# A nanobody against a putative nickel-responsive regulator

The surface this nanobody covers on its target, a putative nickel-responsive regulator from Thermoplasmata, combines a helix of charged and hydrophobic residues with a strand and a second helix near the C-terminus. All structures and binding effects here are computed, with no experimental measurements behind them.

Target, possibly one domain of the protein: MPSVVRFGVSLEPELLRRFDKIIRKRGYSNRSEAIRDLIRKALVEEEISQPEKKIVGVLSIVYDHDFSDITHKLLHIQHSQHSKVRSTMHIHLDEKNCLEVLVVEGKTSEIKSFADRIQSLKGVKYSKMSLFVPP

Starting nanobody: QVQLVESGGGLVQAGGSLRLSCAASGFTSPIVLMAWYRQAPGKEREWVAAIGMLLGTTRYADSVKGRFTISRDNAKNTVYLQMNSLKPEDTAVYYCNVLQMPAIGILELYWGQGTQVTVSA

Predicted complex (target, then binder):
């Protein structure tokens, strides 16, 4: 079997001209590179359109350790929820501030709910959620 | 600046119709999916419908199939939810959700502020 497969497409001339203009503007080397990226994006779009699809979230928070109950509330949320916390990392940044990184797996809405509960805790100064589609 | 503007909510009698809209602006990467979620009092937020921005593939929760239709206007970066044959069980705050993919396999998630839909018996 060849490592690549070739196929042809028929396009209206004006449509192709506009596509080629976008290709040059976006810095693609050729049409095949651009089409390959469009196909990859379409496949990911189809995957994530499934509401039951589990994705990976990485929630990073910086919080004030001196707020009463924040550490206990963090542990309670991690242990008492149906969330799939896969791992955590805790770093003392200084005498007051801690960085917590939580790796969670779940549906988009579950990860949102989990992040909202944590981000609303008193003492949380910064937070960021990064989301990844498992290969 | 990223903005999601939801509109079209309101009070309607059972059997009636409403059309929600969500206009997205300020996004610097392609939007790959727009979806509607809803949250009734005392319940968890639940998915309602989604539309893919490249292929236009639509998906619906079983509870709304045949009654709700999601559609898009890509020129305006706007998604609509046509809700027909409304039931009291459809009463909820409806949230627009946008998934952006700045790199393949990496997602960014945005939520609107919500629009109230109330269906009276």
């Amino acid at each position: 079997m060849p490592s690549v497969v070739r196929f042809g497409v028929s396009l209206e001339p004006e449509l192709l001209r506009r596509f080629d203009k976008i290709i040059r503007k976006r810095g693609y080397s050729n049409r095949s590179e651009a089409i390959r990226d469009l196909i990859r994006k379409a496949l990911v779009e189809e995957e994530i359109s499934q509401p039951e699809k589990k994705i990976v979230g990485v929630l990073s928070i910086v919080y004030d350790h001196d707020f009463s109950d924040i550490t206990h509330k963090l542990l309670h949320i991690q242990h008492s929820q149906h969330s799939k916390v896969r791992s955590t990392m805790h770093i003392h940044l200084d005498e007051k501030n801690c960085l917590e990184v939580l790796v969670v797996e779940g549906k988009t809405s579950e990860i949102k709910s989990f992040a909202d509960r944590i981000q609303s805790l008193k003492g949380v100064k910064y937070s960021k959620m990064s989301l990844f589609v498992p290969p | 600046q990223v903005q999601l503007v939801e509109s079209g909510g309101g009070l309607v009698q059972a059997g009636g119709s409403l059309r929600l809209s969500c206009a997205a602006s300020g996004f610097t990467s392609p939007i790959v999916l727009m979806a509607w979620y809803r949250q009734a009092p005392g319940k968890e937020r639940e998915w309602v419908a989604a539309i893919g921005m490249l292929l236009g593939t639509t998906r619906y929760a079983d509870s709304v199939k045949g009654r709700f239709t999601i559609s898009r206007d890509n020129a305006k970066n706007t998604v609509y939810l046509q809700m027909n044959s409304l039931k009291p069980e459809d009463t909820a705050v409806y949230y627009c959700n946008v998934l952006q993919m700045p790199a393949i396999g990496i997602l960014e998630l945005y939520w609107g502020q919500g629009t109230q839909v109330t269906v009276s018996a």

Numbering runs sequentially along each chain, without an antibody scheme. All substitutions are in the nanobody, and each mutant is compared with the baseline, the best design so far.

## Arg59→Ile

Problem: What does Arg59→Ile do in CDR2?

Solution: It is predicted to diminish binding sharply. Arg59 forms a salt bridge with target Glu46 and hydrogen-bonds to and packs against target Ser49. Isoleucine can supply neither polar bond, which may explain why the mutant has no reliable docked position.

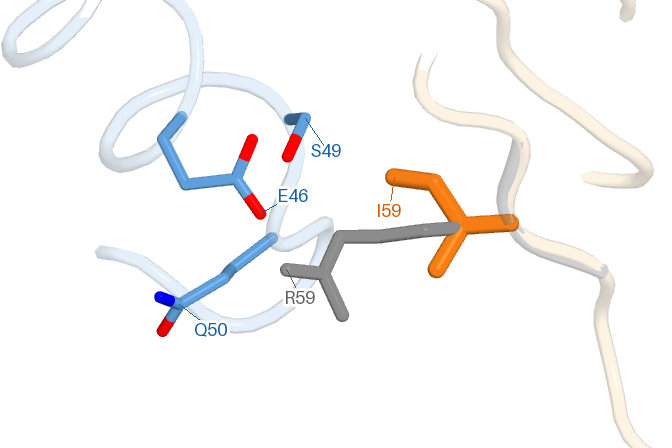
Arg59→Ile is overlaid on the baseline pose near target Glu46 and Ser49, with the old side chain gray, the new orange and target residues blue. Throughout, dashed lines are the polar contacts of just the one model drawn; the discussion ignores those that don't recur across predictions.

## Val32→Glu/Gly105→Ala

Problem: How does Val32→Glu in CDR1 fare with Gly105→Ala in CDR3?

Solution: The pair is predicted to diminish binding. In the baseline, Val32 rests against target Ile48, and Gly105 shares a backbone hydrogen bond with target Val133. The mutant's placement is uncertain, and neither substitution can be singled out.

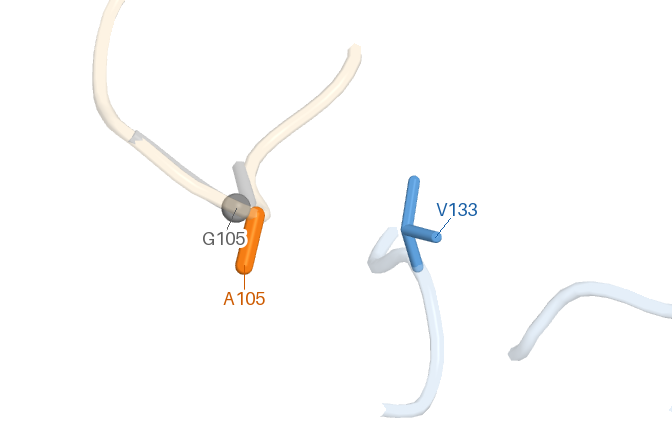
Gly105→Ala is shown beside target Val133.

## Leu55→His

Problem: Can CDR2 accommodate Leu55→His?

Solution: Predicted binding diminishes greatly. Leu55 contacts target Ala42, while its backbone hydrogen-bonds to target Glu45. A polar ring may suit this small hydrophobic spot poorly, though no dependable model of the complex confirms that.

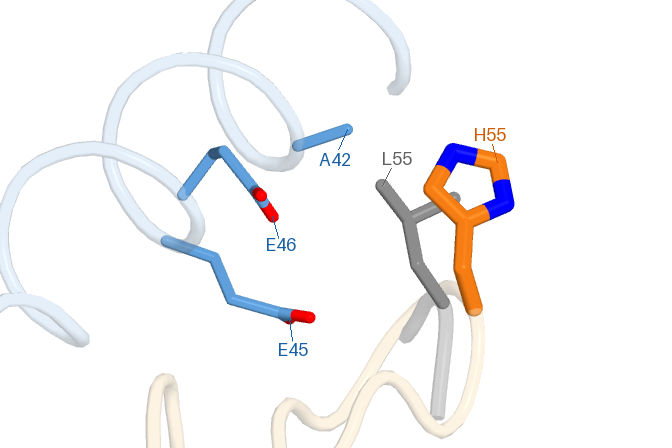
Leu55→His is overlaid on the baseline pose near target Ala42 and Glu45.

## Leu55→Asp/Gly105→Asp

Problem: What follows from Leu55→Asp/Gly105→Asp?

Solution: A large loss of binding is predicted, and the mutant cannot be placed reliably. The original residues bond through their backbones to target Glu45 and Val133, respectively. Added negative charge may be repelled by the target's Glu45–Glu47 stretch, but either aspartate could be responsible.

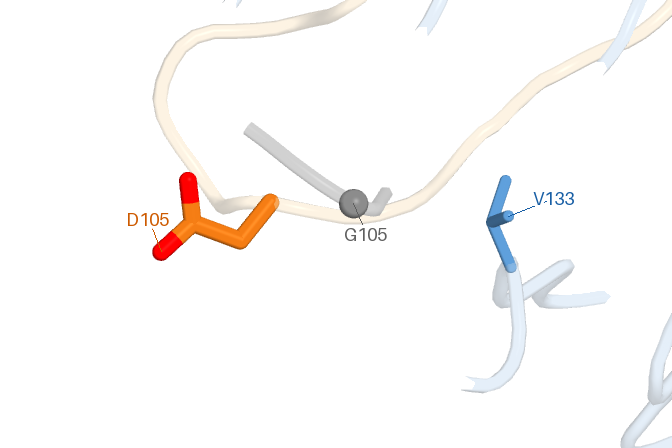
Gly105→Asp is overlaid on the baseline pose beside target Val133.

## Leu33→His/Leu99→Val

Problem: What happens with Leu33→His in CDR1 and Leu99→Val in CDR3?

Solution: Predicted binding holds about steady. His33 keeps leucine's contact with target Ser49 and adds target Ile48, which Val99 also meets more fully than Leu99 does. The framework gains contacts with target Lys112 and Asp116, while CDR3 loses packing on target Val133 and Thr108. These shifts may cancel, and the baseline stands.

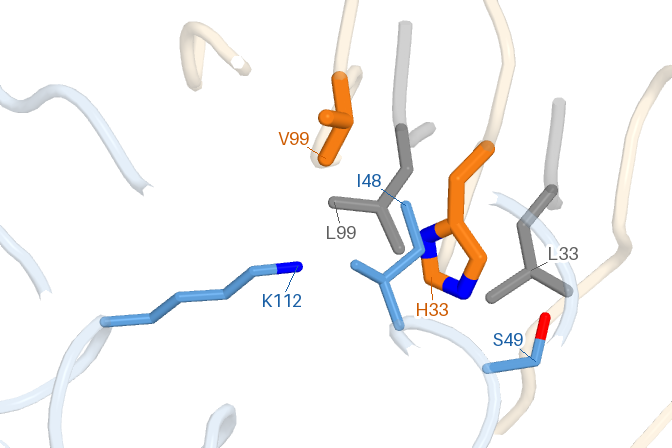
Leu33→His/Leu99→Val is shown with target Ile48, Ser49 and Lys112.

## Leu107→Met

Problem: Does Leu107→Met matter in CDR3?

Solution: This substitution is expected to diminish binding severely. Leu107 nestles among target Ile48, Leu131 and Val133 and pairs its backbone with that of Leu131. Methionine is also hydrophobic, yet yields no trustworthy pose, suggesting that leucine's particular shape matters.

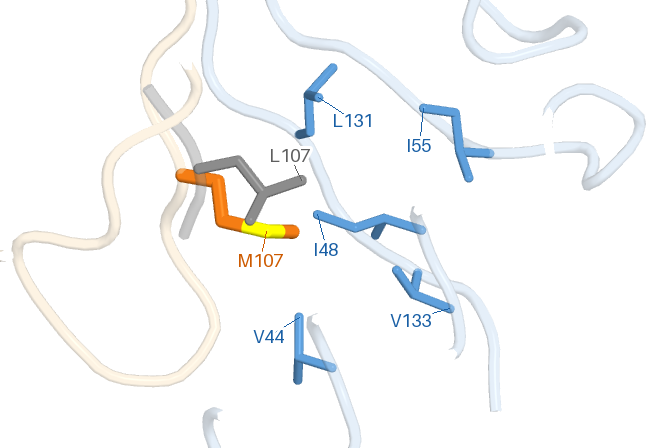
Leu107→Met is shown among target Ile48, Leu131 and Val133.

## Leu54→Ile/Gly56→His

Problem: How does CDR2 respond to Leu54→Ile/Gly56→His?

Solution: The mutant is predicted to boost binding and becomes the baseline. Ile54 retains leucine's packing on target Lys41 and Ala42 and its backbone bond to target Glu45, and now packs against that glutamate too. His56, like glycine, only grazes it. A snugger fit at 54 is plausible, but the credit belongs to the pair.

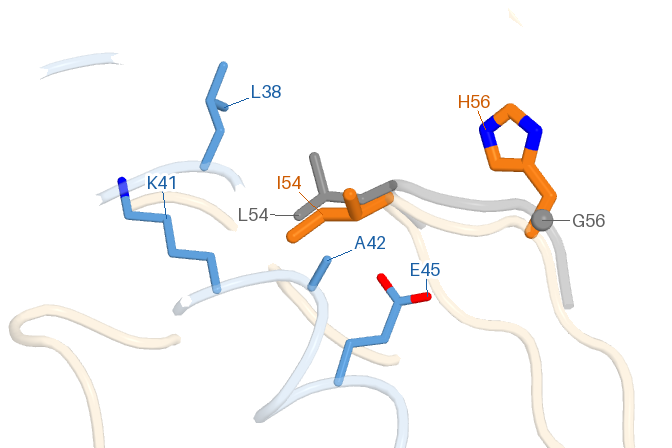
Leu54→Ile/Gly56→His is shown with target Lys41, Ala42 and Glu45.

## Arg59→Tyr

Problem: What is the effect of Arg59→Tyr?

Solution: Modelled binding diminishes steeply, and no convincing pose emerges. Tyrosine could in principle replace arginine's hydrogen bond to target Ser49 and its packing on target Ser49 and Gln50. It cannot replace the salt bridge to target Glu46, so charge probably matters.

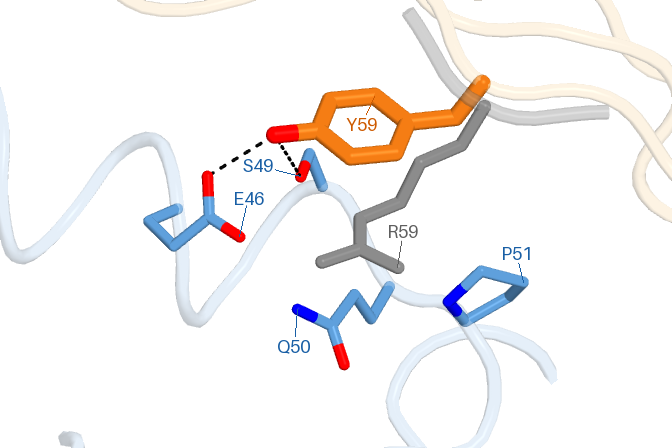
Arg59→Tyr is shown near target Glu46, Ser49 and Gln50.

## Gly105→Arg

Problem: Where does Gly105→Arg leave the design?

Solution: It is predicted to boost binding greatly, making this the new baseline. Arg105 keeps glycine's backbone bond to target Val133. Its long side chain packs on target Val44 and Val133, forms a salt bridge with target Glu47, and hydrogen-bonds to the target backbone at Val133 and Pro134. It thus appears to grip the helix and the C-terminal tail together. Nearby, the nanobody's Ile104 gains contact with target Val44, and its Leu107 with target Ile55.

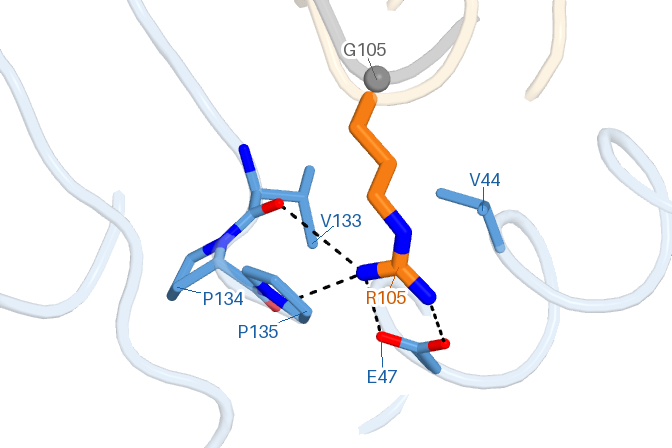
Gly105→Arg is shown with target Val44, Glu47, Val133 and Pro134.

## Val32→Pro/Leu33→Asn

Problem: What does Val32→Pro/Leu33→Asn do to CDR1's hold?

Solution: Together they are predicted to diminish binding substantially. In this baseline, Val32 leans on target Glu45, and Leu33 on target Ile48 and Ser49. Their replacements hardly reach the helix, and the nanobody's Ile54 and Tyr37 lose packing too. Proline may distort the loop, or asparagine may offer too little hydrophobic surface.

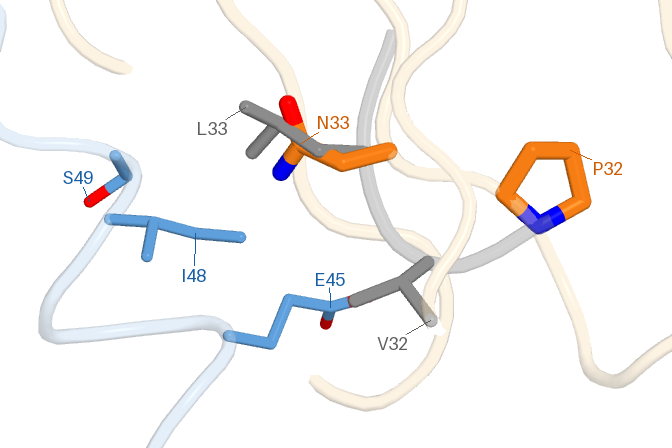
Val32→Pro/Leu33→Asn is shown beside target Glu45, Ile48 and Ser49.

## Gly52→Leu

Problem: Is there room for Gly52→Leu in CDR2?

Solution: Binding is predicted to stay essentially unchanged. Glycine skims target Glu45, whereas leucine packs against both it and target Ser49. Other contacts disappear, including the bond from the nanobody's Thr57 to target Glu46, perhaps offsetting the gain. Gly52 stays.

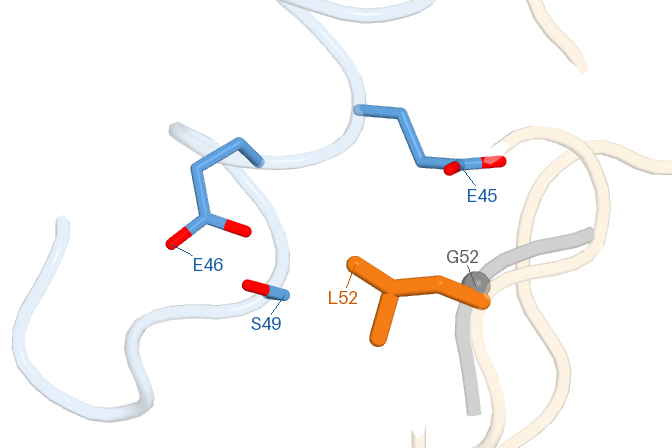
Gly52→Leu is shown with target Glu45, Glu46 and Ser49.

## Val32→His/Leu109→Glu

Problem: What comes of Val32→His in CDR1 with Leu109→Glu in CDR3?

Solution: The prediction barely moves, so neither is kept. Position 32 trades target Glu45 for Lys41, while Glu109 preserves leucine's packing on target Thr108 and Leu131, presumably through its carbon stem.

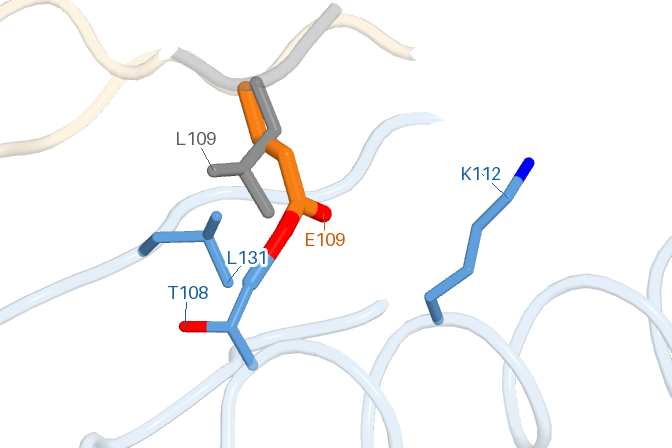
Leu109→Glu is shown near target Thr108, Lys112 and Leu131.

## Ile54→Val/Arg59→Met

Problem: How does CDR2 fare with Ile54→Val/Arg59→Met?

Solution: Predicted binding diminishes markedly. The shorter Val54 loses target Lys41. Met59 still touches target Ser49 but gives up the hydrogen bond to it and the salt bridge to target Glu46. The earlier substitutions at 59 make the lost charge a likely cause, though valine may contribute.

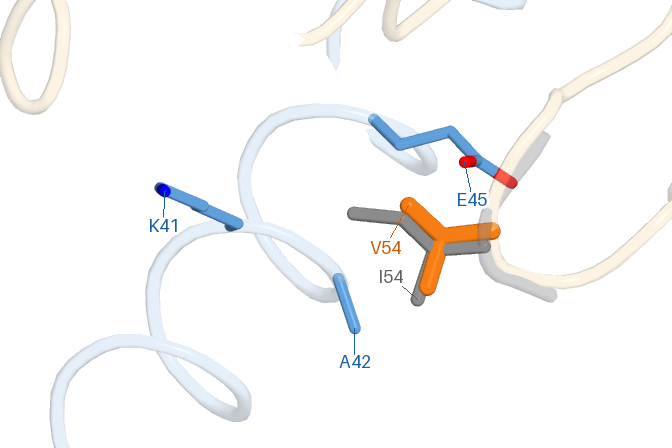
Ile54→Val is shown with target Lys41, Ala42 and Glu45.

## Ser29→Tyr/Arg105→Gly

Problem: What results from Ser29→Tyr in CDR1 with Arg105→Gly?

Solution: This mutant is predicted to diminish binding. Neither residue at 29 makes lasting contact with the target. Gly105 keeps only the backbone bond to target Val133, losing the bridge to target Glu47 and all other side-chain contacts. Since arginine alone produced the earlier gain, its removal probably explains the drop.

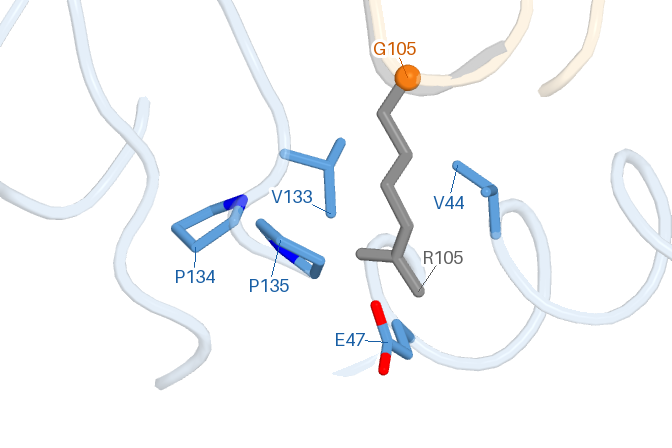
Arg105→Gly is shown near target Val44, Glu47 and Val133.

## Arg105→Tyr

Problem: What changes with Arg105→Tyr?

Solution: Binding is expected to diminish. Tyrosine preserves packing on target Val44 and the backbone bond to target Val133, but loses the salt bridge to target Glu47 and the extra hydrogen bonds to the tail. Bulk alone apparently cannot match arginine.

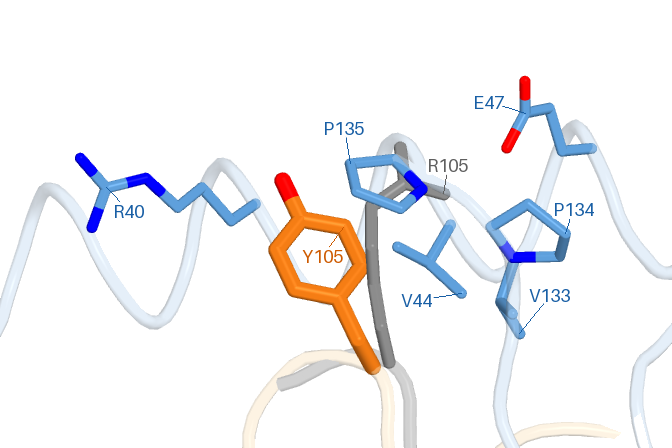
Arg105→Tyr is shown with target Val44, Glu47, Val133 and Pro134.

## Ile54→Arg/Met101→Trp

Problem: How does Ile54→Arg in CDR2 combine with Met101→Trp in CDR3?

Solution: The pair is predicted to diminish binding heavily. Both original residues lie against target Lys41, with Met101 also covering target Val44. Arginine might repel the lysine, or tryptophan might crowd the helix, but the mutant's pose is too uncertain to tell.

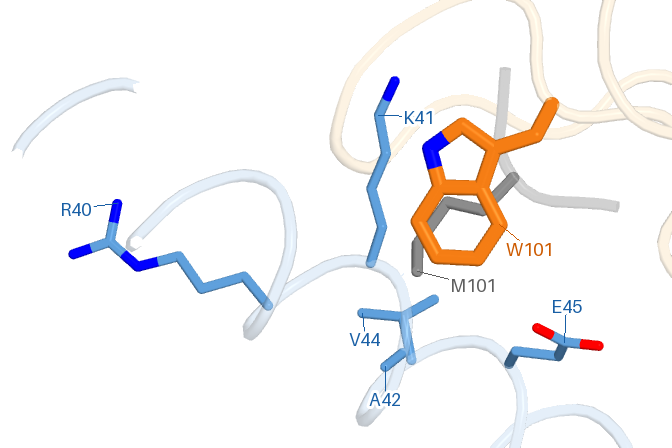
Met101→Trp is shown beside target Lys41 and Val44.

## Met53→Ile

Problem: What does Met53→Ile do in CDR2?

Solution: It leaves predicted binding much as it is. Both residues engage target Glu45 through a backbone hydrogen bond, which likely explains why the side chain matters little. Met53 remains.

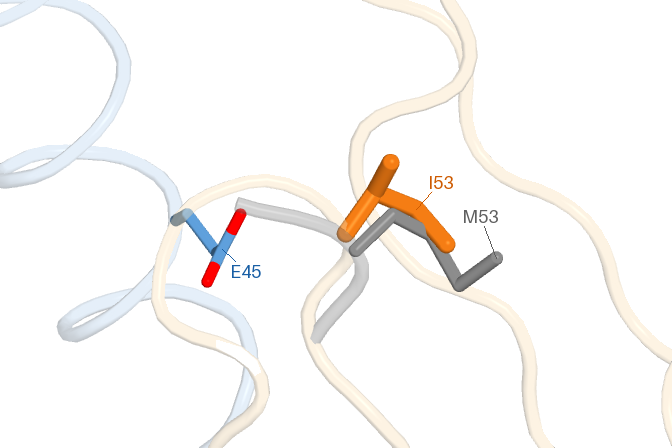
Met53→Ile is shown beside target Glu45.

## Arg105→Ile/Leu107→Val

Problem: How does CDR3 respond to Arg105→Ile/Leu107→Val?

Solution: Computed binding diminishes drastically, with no credible placement on the target. Isoleucine cannot bridge to target Glu47, and valine may be too short for leucine's contacts with target Ile48, Ile55 and Val133. Either or both could be responsible.

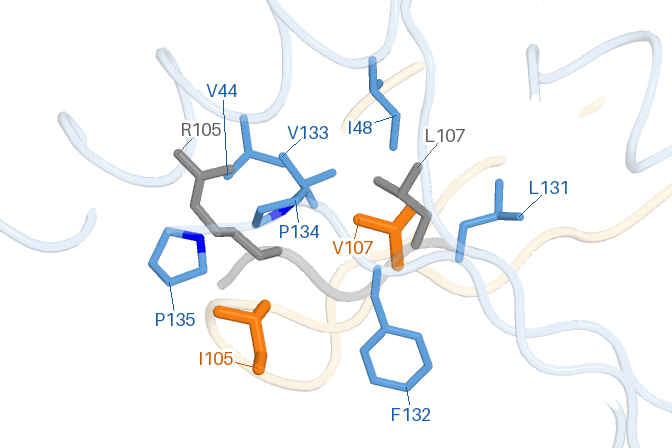
Arg105→Ile/Leu107→Val is shown near target Val44, Ile48, Leu131 and Val133.

## Leu54→Ile/Gly56→His/Gly105→Arg

The best design carries these three substitutions. It is predicted to bind far better than the starting nanobody, with moderate confidence in the modelled interface.

Final nanobody: QVQLVESGGGLVQAGGSLRLSCAASGFTSPIVLMAWYRQAPGKEREWVAAIGMILHTTRYADSVKGRFTISRDNAKNTVYLQMNSLKPEDTAVYYCNVLQMPAIRILELYWGQGTQVTVSA

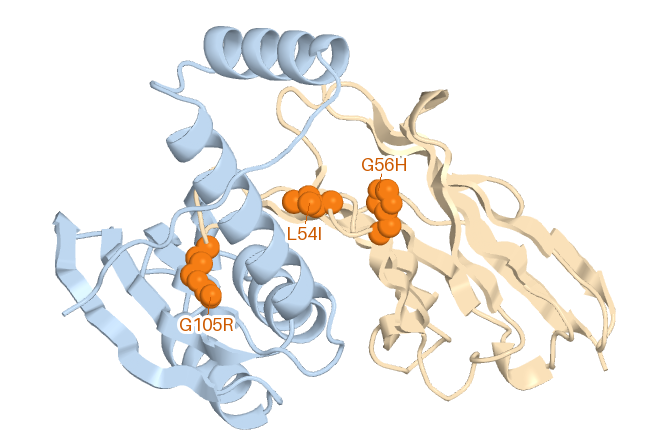
The final complex shows the target in pale blue, the nanobody in pale orange and the substituted side chains as orange spheres.

## What this target wants

The predictions favor arginines at nanobody positions 59 and 105, paired with target Glu46 and Glu47. Every mutant that removes either one fares worse.

They also favor hydrophobic side chains of particular shapes: Leu107 against target Ile48, Ile55 and Val133, Leu55 against target Ala42, and Ile54, alongside His56, against target Lys41. Backbone hydrogen bonds run from nanobody positions 53–55 to target Glu45, and from 105 and 107 to the target's Leu131–Val133 segment. Positions 52 and 53 tolerate the substitutions tried, as do 33 with 99 and 32 with 109, without gain.

The predictions argue against uncharged replacements for either arginine, histidine at 55 and methionine at 107. Aspartates at 55 and 105, Glu32 with Ala105, Pro32 with Asn33, and Arg54 with Trp101 are disfavored as pairs, their individual effects unresolved.